Mutating a minibinder against an ABM domain-containing protein

The site on this ABM domain-containing protein from Actinomycetes posed a problem of mixed chemistry. Part of it was helical, with small alanines among aromatic and charged side chains. Beside that ran a strand offering aliphatic side chains, acidic groups and backbone atoms available for hydrogen bonding. A binder had to cover the greasy parts without stranding the polar ones.

The target sequence: MSVIELTTFTVKPEKTAALLAARPGMLRAFREDRRGFLDACLVRVADDTWLDFVEWTDDAAWDESKAKAANRPEIAEFFAAIDELVSVRRGVRYDDAADGARVVRTISPGPEPSQAG

The starting binder, 67 residues long: MKKKLQFEKFLSNSEGDEDMREIADDYFSSGDDDLKELNKKVRKKMPGYSPAFKIAFVMFLSHAKQQ

Computed backbone of the complex, before any changes:
Amino acid sequence: MSVIELTTFTVKPEKTAALLAARPGMLRAFREDRRGFLDACLVRVADDTWLDFVEWTDDAAWDESKAKAANRPEIAEFFAAIDELVSVRRGVRYDDAADGARVVRTISPGPEPSQAG
Amino acid sequence: MKKKLQFEKFLSNSEGDEDMREIADDYFSSGDDDLKELNKKVRKKMPGYSPAFKIAFVMFLSHAKQQ
Repeated sequence: MSVIELTTFTVKPEKTAALLAARPGMLRAFREDRRGFLDACLVRVADDTWLDFVEWTDDAAWDESKAKAANRPEIAEFFAAIDELVSVRRGVRYDDAADGARVVRTISPGPEPSQAG
Repeated sequence: MKKKLQFEKFLSNSEGDEDMREIADDYFSSGDDDLKELNKKVRKKMPGYSPAFKIAFVMFLSHAKQQ
């Protein structure tokens, strides 16, 4: 099952546009640089409070990402728009993250890897 | 420990490690899940670091504590 990084943070009103403008580049940089990055969903839960839901293949991928910090300019731009971190929580996804994509299957539907080993 | 090795790797990419170690030690020793004090200490004691790096540091410490 994949691992979920649940980050709550605040953003000052004047930085809201910068946060949103930086998000696509940050996601692209994650896809290029963060091994095991699966998906992310940014949610606004109050005027100045946001939740970033980020999915990782496993804990090792998440560990590697945190050690890299803001090593790419696009990630740094996104982080620079944040005012304060409120909390970070770890979750495990139970909604059938193993595979079978319930909504969309990839264009290359190879079956699974059965057990090869 | 894994988090200690990860912390040393994080530090190797920065210029200031004495204040960062003190901040980390204090945070890891507290039972508090509230990041307010951590954010305050980072803001106060790390004024020479970029805003992005300070956020990344708080993220890293919170992640490491939850191991």

At the outset, the binder's fourth helix lay across the site, from target Ala76 and Phe79 to Trp62 and Asp63. Its third helix met the strand around target Leu85, and its first reached target Asp63 and Ala69. A script chose the mutations, always in the binder, and each mutant was compared with the template, meaning the best design up to that point. Every structure and every verdict on binding came from computer modelling of the interface, and none was measured.

1. The first mutant changed Ala52 to Gly and Ile55 to Met, both in the fourth helix. Ala52 had rested on target Ala76 and Ala80, and Ile55 on target Phe79 and Ile82. The modelled interface improved, and both mutations entered the template. Gly52 only grazed the target, while Met55 kept the isoleucine's partners and added target Glu84. Binder Pro51 now met target Ala80, though binder Ser62 slipped away from target Val88. A smaller residue beside a longer, flexible one may have let the helix settle better, but their contributions could not be separated.

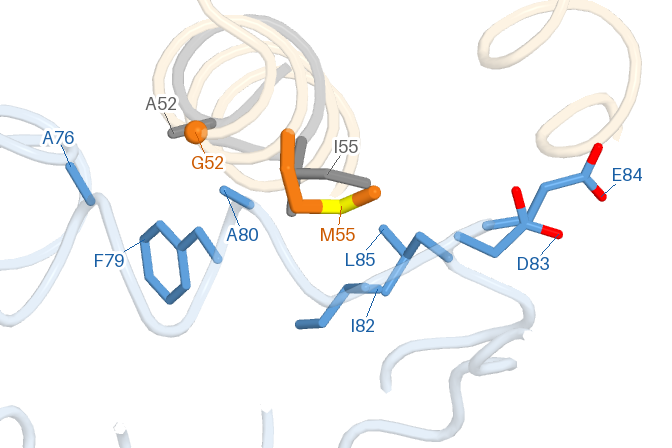
Ile55 to Met and Ala52 to Gly near target Ala76, Phe79, Ala80 and Ile82, with old side chains gray, new ones orange and target residues blue. Only one of the repeated predictions is pictured each time, with dashes for its possible hydrogen bonds; the text goes by what most predictions agree on, which may be fewer bonds.

2. Next came Leu35 to Phe and His63 to Val. Leu35, in the third helix, had touched target Leu85. His63, in the fourth, had hydrogen-bonded to target Trp62 and Asp63 and leaned on Lys66. Predicted affinity fell steeply. Phe35 spread over target Leu85, Val86 and Ser87, and Val63 still touched Trp62 and Lys66, but both hydrogen bonds vanished, as did the salt bridge from binder Arg43 to target Glu84. Removing a polar partner from an aspartate was one plausible cost, and a bulky ring against the strand another.

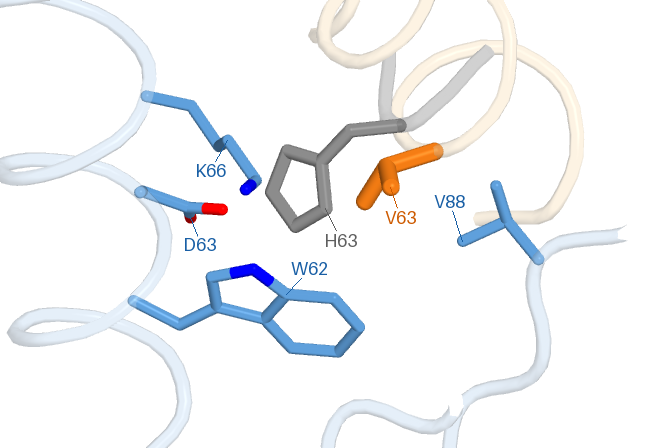
His63 to Val beside target Trp62, Asp63 and Lys66.

3. Lys36 to Pro was paired with Pro51 to Gly. The lysine had brushed target Glu84 from the third helix, and the proline had sat against target Ala80 from the fourth. This mutant was predicted to bind more weakly. Pro36 made no lasting contact and Gly51 hardly reached Ala80, although binder Gln67 gained a hydrogen bond to target Asp63. Proline lacks the amide hydrogen a helix normally uses, and glycine adds flexibility, so either could have unsettled the binder itself.

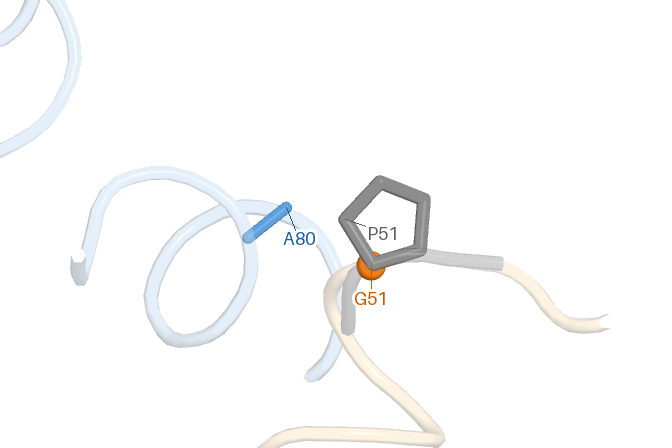
Pro51 to Gly opposite target Ala80.

4. Here the mutations were Asn39 to Gln and Met55 to Trp. Asn39, in the third helix, had lain against target Glu84 and hydrogen-bonded to the backbone of Leu85, while Met55 had touched target Phe79, Ile82 and Glu84. The modelled interface deteriorated. Gln39 kept the backbone bond and moved onto Leu85. Trp55 added target Phe9 and Leu85 to its partners, but binder Met59 left target Phe79 for Thr7 and Val88. The large ring may have won its contacts by displacing a well-placed neighbor.

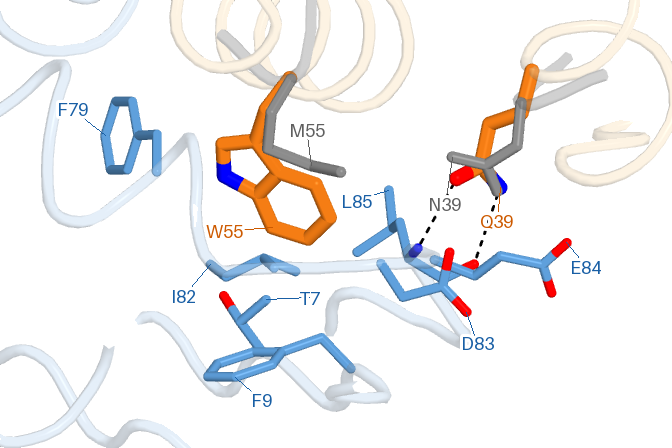
Met55 to Trp and Asn39 to Gln near target Phe9, Phe79, Ile82, Glu84 and Leu85.

5. Asn39 to Gln returned, now with Ser62 to Val. The asparagine again started on target Glu84 and the Leu85 backbone, and the serine, in the fourth helix, had only skimmed target Leu85 and Val88. The pair was predicted to be advantageous and was carried forward. Gln39 bonded to the Leu85 backbone and lay against that residue, while Val62 made a hydrophobic contact with Val88. Binder Met55 and Val58 lost touch with target Glu84 and Leu85, respectively. Valine probably suited this aliphatic patch better than a hydroxyl did. Since Gln39 appeared in both mutants, the previous loss more likely came from Trp55.

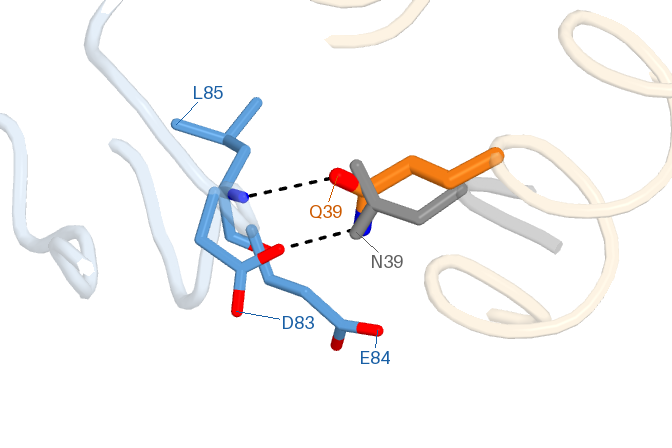
Asn39 to Gln alongside target Asp83, Glu84 and Leu85.

6. This mutant combined Leu35 to Ile with Ala56 to Trp. Leu35 had covered target Leu85 and Val86, and Ala56, in the fourth helix, had nestled against target Ala69, Ala70 and Phe79. Predicted affinity fell. Ile35 touched only Leu85. Trp56 hydrogen-bonded to the backbone of target Lys66 and retained Ala69 and Phe79, but binder Phe60 lost target Ala67 and binder His63 lost its bond to target Trp62. The ring may have crowded a space suited to a methyl group, though the isoleucine's poorer coverage could also have mattered.

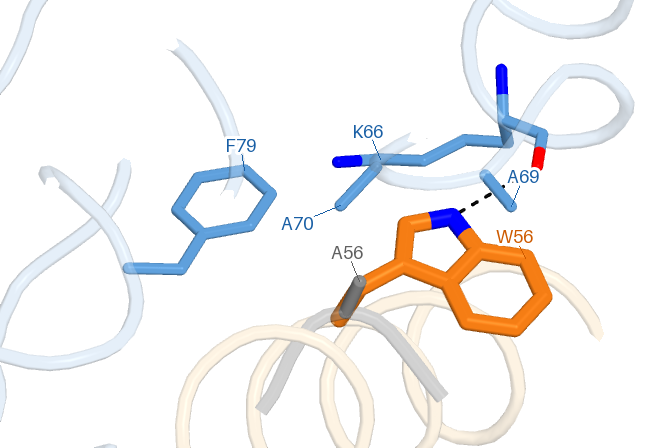
Ala56 to Trp among target Lys66, Ala69, Ala70 and Phe79.

7. Lys9 to Met, in the first helix, came with Phe53 to Thr, in the fourth. Lys9 had rested on target Ala67, and Phe53 had just grazed target Ala70. The mutant was predicted to bind more tightly and became the template. Met9 stayed on Ala67, and Thr53 had no regular partner. Binder Gln6, Asn13 and Val58 picked up target Asp63, Lys68 and Leu85, respectively, while binder Ala56 lost Ala70. An uncharged chain may have suited the alanine better, and shedding a little-used ring may have helped the binder sit down, but neither mutation was tested alone.

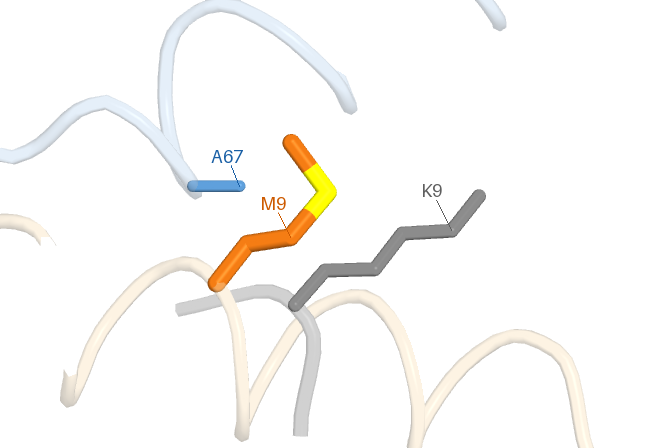
Lys9 to Met next to target Ala67.

8. The fourth helix then received Pro51 to Ala and Lys54 to Arg. Pro51 had touched target Ala80, whereas Lys54 had no consistent contact. Both were predicted to be tolerated, with no gain, so the template stood. Ala51 still met Ala80, Arg54 stayed clear of the target, and binder Ala56 regained target Ala70. A methyl group apparently served as well as the proline ring.

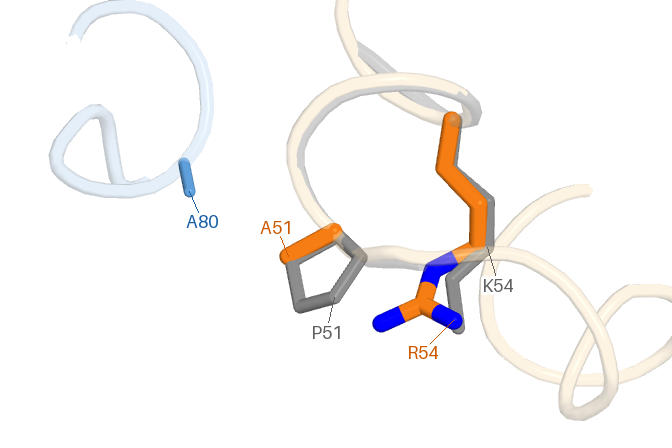
Pro51 to Ala and Lys54 to Arg, with target Ala80.

9. Pro51 to Ala, at the contact with target Ala80, was next combined with Lys4 to Glu, at a first-helix position that lay off the interface. Predicted affinity held level. Ala51 kept its contact and Glu4 found none. Binder Lys2 lost a salt bridge to target Asp63, which suggested that this ion pair contributed little.

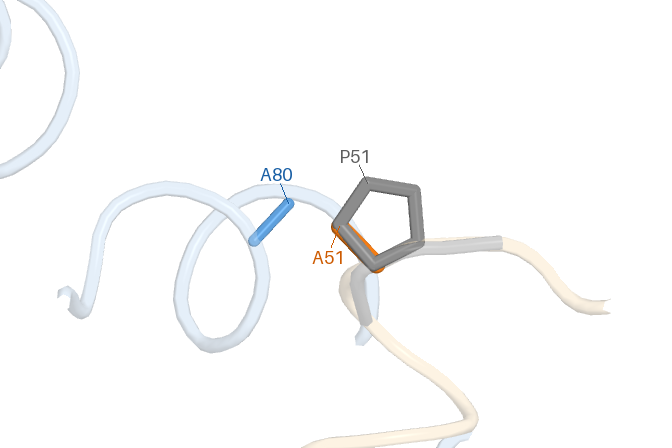
Pro51 to Ala facing target Ala80.

10. Another mutant joined Pro51 to Ala with Gln66 to Asn. Pro51 had lain on target Ala80, and Gln66, late in the fourth helix, had hydrogen-bonded to the backbone of target Val88. The modelled interface was essentially as good as before. Ala51 held Ala80, but the shorter Asn66 scarcely reached Val88, and a salt bridge between binder Lys36 and target Glu84 disappeared. Water may readily have replaced these polar contacts.

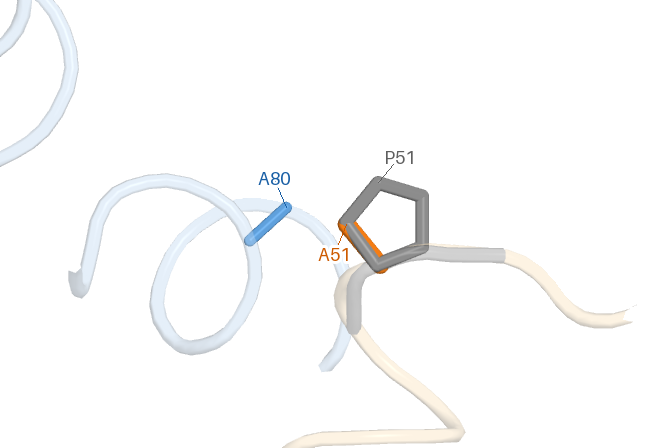
Pro51 to Ala against target Ala80.

11. Gln66 to Asn was also tried with Phe28 to Leu. The glutamine had bonded to the target Val88 backbone, while Phe28, in the second helix, had no stable target partner. Predicted binding was about unchanged. Asn66 again gave up the bond, and Leu28 remained off the interface, supporting the view that the bond was dispensable.

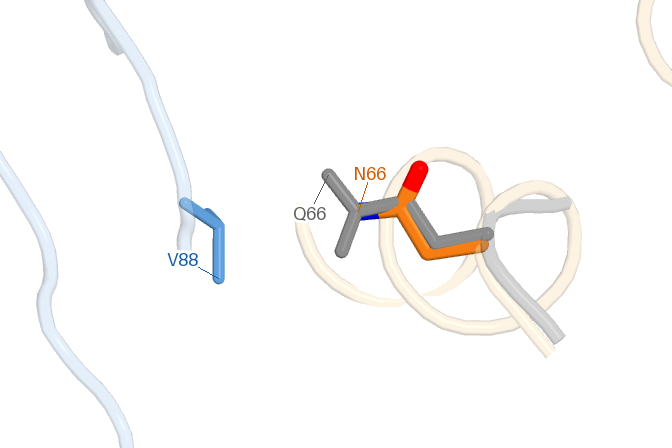
Gln66 to Asn near target Val88.

12. Asn13 to Phe and Gln67 to Leu replaced two amides with hydrophobic groups. Asn13, in the first helix, had hydrogen-bonded to the backbone of target Ala67 and touched Lys68. Gln67, the binder's last residue, had bonded to target Asp63. The combination was predicted to be damaging. Both bonds were lost, as Phe13 shifted to target Ala69 and Leu67 barely met Asp63. Binder Phe10 lost its packing against Ala67 and Ala69, and binder Lys2 its salt bridge. The new ring may have dislodged the first helix from its seat.

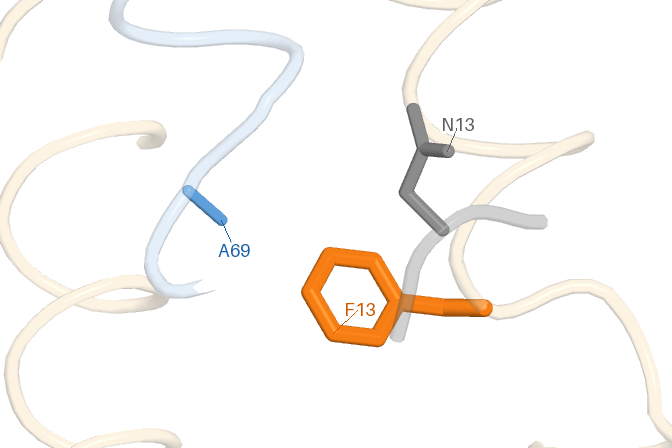
Asn13 to Phe near target Ala69, with the old binder laid onto the new pose.

13. Glu22 to Arg, in the second helix, accompanied Met46 to Leu, in a loop. Neither original residue had steadily touched the target. Predicted affinity neither rose nor fell appreciably. The replacements also stayed away from the interface, which probably explained why even a charge reversal passed unnoticed.

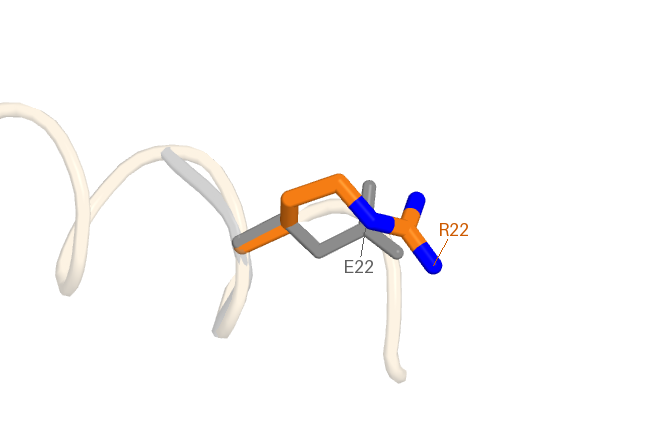
Glu22 to Arg, with no target residue close enough to be drawn.

14. The next pair was Leu35 to Lys and Ala56 to Gln. Leu35 had lain over target Leu85 and Val86, and Ala56 against target Ala69 and Phe79. Binding was predicted to weaken. Yet Lys35 added target Ser87, and Gln56 added target Ala70 and a hydrogen bond to the Ala69 backbone, so the contacts alone did not explain the loss. Pulling charged or polar groups out of water onto greasy surfaces may have cost more than it returned.

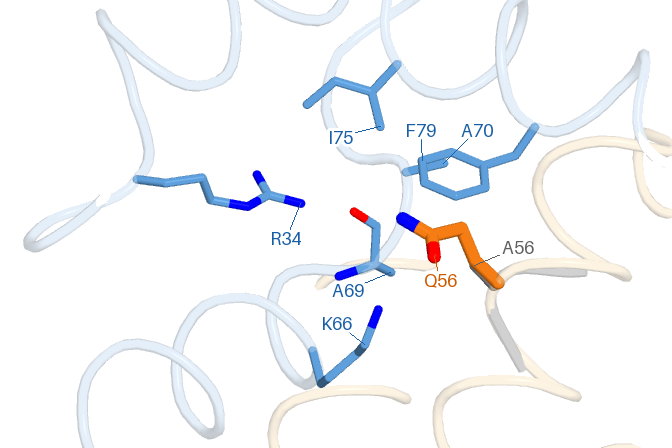
Ala56 to Gln near target Lys66, Ala69, Ala70 and Phe79.

15. Phe10 to Val was combined with Gln39 to Leu. Phe10, in the first helix, had covered target Ala67 and Ala69 and made a backbone-to-backbone hydrogen bond with Ala67. Gln39 had touched target Leu85 and bonded to its backbone. The modelled interface deteriorated severely. No reliable bound arrangement emerged, so new contacts could not be read. Valine offered less surface and leucine no side-chain hydrogen bond, so two separate anchors may have weakened at once.

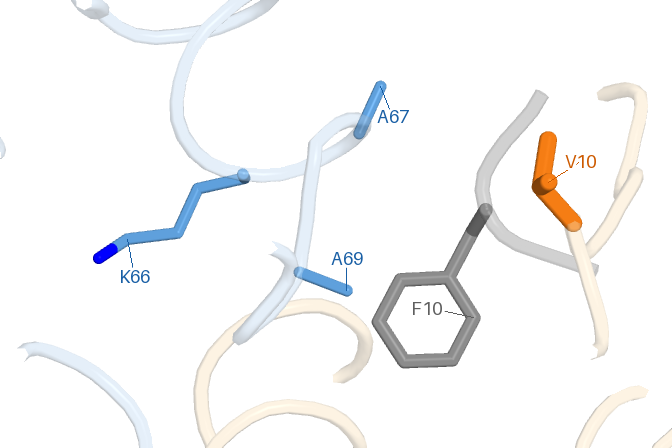
Phe10 to Val near target Lys66, Ala67 and Ala69, with the mutant laid onto the earlier design's pose.

16. Gln6 to Arg, in the first helix, came with Pro51 to Ala. The old residues had touched target Asp63 and Ala80, respectively. The mutant was predicted to bind about as well as the template, which was retained. Arg6 lay against target Asp63 and Glu64 without forming a salt bridge, and Ala51 kept Ala80. Binder Lys2 and Gln67 both lost their bonds to Asp63, so the arginine may simply have traded one set of peripheral contacts for another.

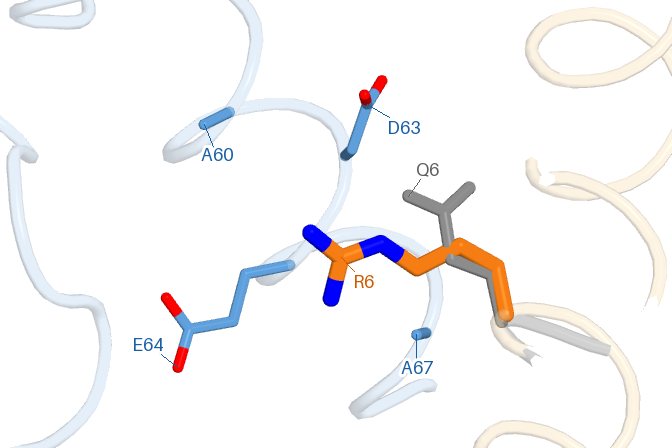
Gln6 to Arg beside target Asp63, Glu64 and Ala67.

17. Gln39 to Ser was paired with His63 to Tyr. Gln39 had held the backbone of target Leu85, and His63 had lain against target Trp62 and Lys66 while bonding to Asp63. Predicted affinity dropped. Tyr63 preserved those contacts, but Ser39 left Leu85 and bonded to target Glu84 instead. Binder Lys36 lost its salt bridge, and binder Phe60 lost target Ala67. Serine was probably too short to reach the strand backbone, although the larger ring at 63 could have shared the blame.

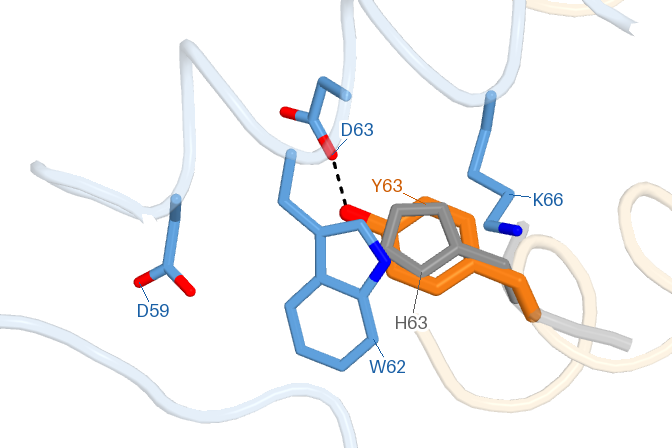
His63 to Tyr among target Trp62, Asp63 and Lys66.

18. Gly52 to Tyr and Met55 to Gly swapped small for large and large for small. Gly52 had skimmed target Ala70, Ala76, Phe79 and Ala80, while Met55 had packed against target Phe79 and Ile82. This was predicted to be highly damaging, and the model could no longer place the binder with confidence. Tyrosine probably lacked room so close to the target, while glycine removed a hydrophobic contact and may have loosened the helix.

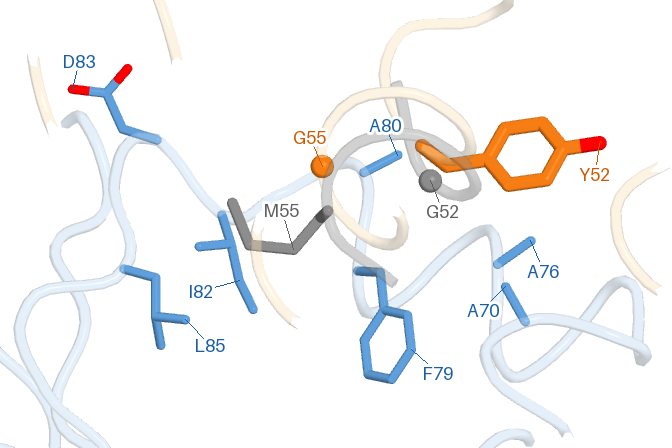
Gly52 to Tyr and Met55 to Gly near target Ala70, Ala76, Phe79, Ala80 and Ile82.

19. Phe10 to Trp came with Leu35 to Ala. Phe10 had covered target Ala67 and Ala69, with a backbone bond to Ala67, and Leu35 had covered target Leu85 and Val86. The mutant was predicted to bind far more weakly. Trp10 still touched both alanines but lost the backbone bond, and binder Asn13 lost target Lys68. Ala35 hardly reached Leu85. Too much bulk at one position and too little at the other could each have contributed.

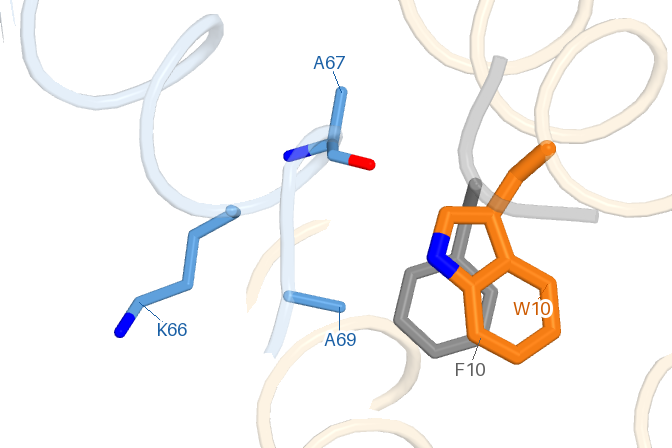
Phe10 to Trp beside target Lys66, Ala67 and Ala69.

The best design overall was the seventh mutant, which carried Lys9 to Met, Asn39 to Gln, Ala52 to Gly, Phe53 to Thr, Ile55 to Met and Ser62 to Val. Its interface was modelled with confidence, and it was predicted to bind far more tightly than the starting binder.

Its sequence: MKKKLQFEMFLSNSEGDEDMREIADDYFSSGDDDLKELQKKVRKKMPGYSPGTKMAFVMFLVHAKQQ

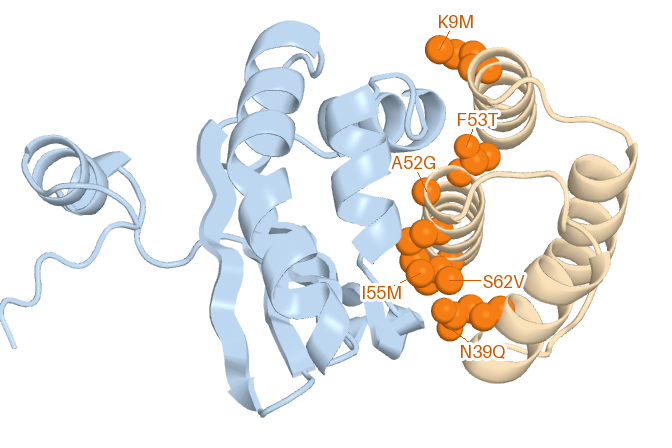
The whole final complex, with the target pale blue, the binder pale orange and the side chains that differ from the start as orange spheres.

So what did this target want? Mutations came in pairs, so preferences at single positions remained inferences. Along the binder's fourth helix, the predictions favored small residues at 52 and 56, flexible methionines at 55 and 59 over target Phe79, Ile82 and Leu85, valine at 62 against target Val88, and histidine at 63 bonding to target Asp63. On the target strand, they favored binder Leu35 over Leu85 and Val86, and an amide at 39 able to reach the Leu85 backbone. Around target Ala67 to Ala69, they favored Met9, Phe10 and Asn13 from the binder's first helix.

Binder positions 4, 22, 28, 46 and 54 accepted the substitutions tried, alanine served at 51, and the peripheral bonds from 2, 36, 66 and 67 appeared expendable. The predictions argued against large rings at 52, 55 and 56, proline within the third helix, resizing Phe10, replacing Leu35 or His63, and giving up hydrogen bonds to the target backbone at 13 and 39. Several mutants gained contacts and still lost predicted affinity, so what the predictions favored was a side chain of fitting size and polarity that left its neighbors in place.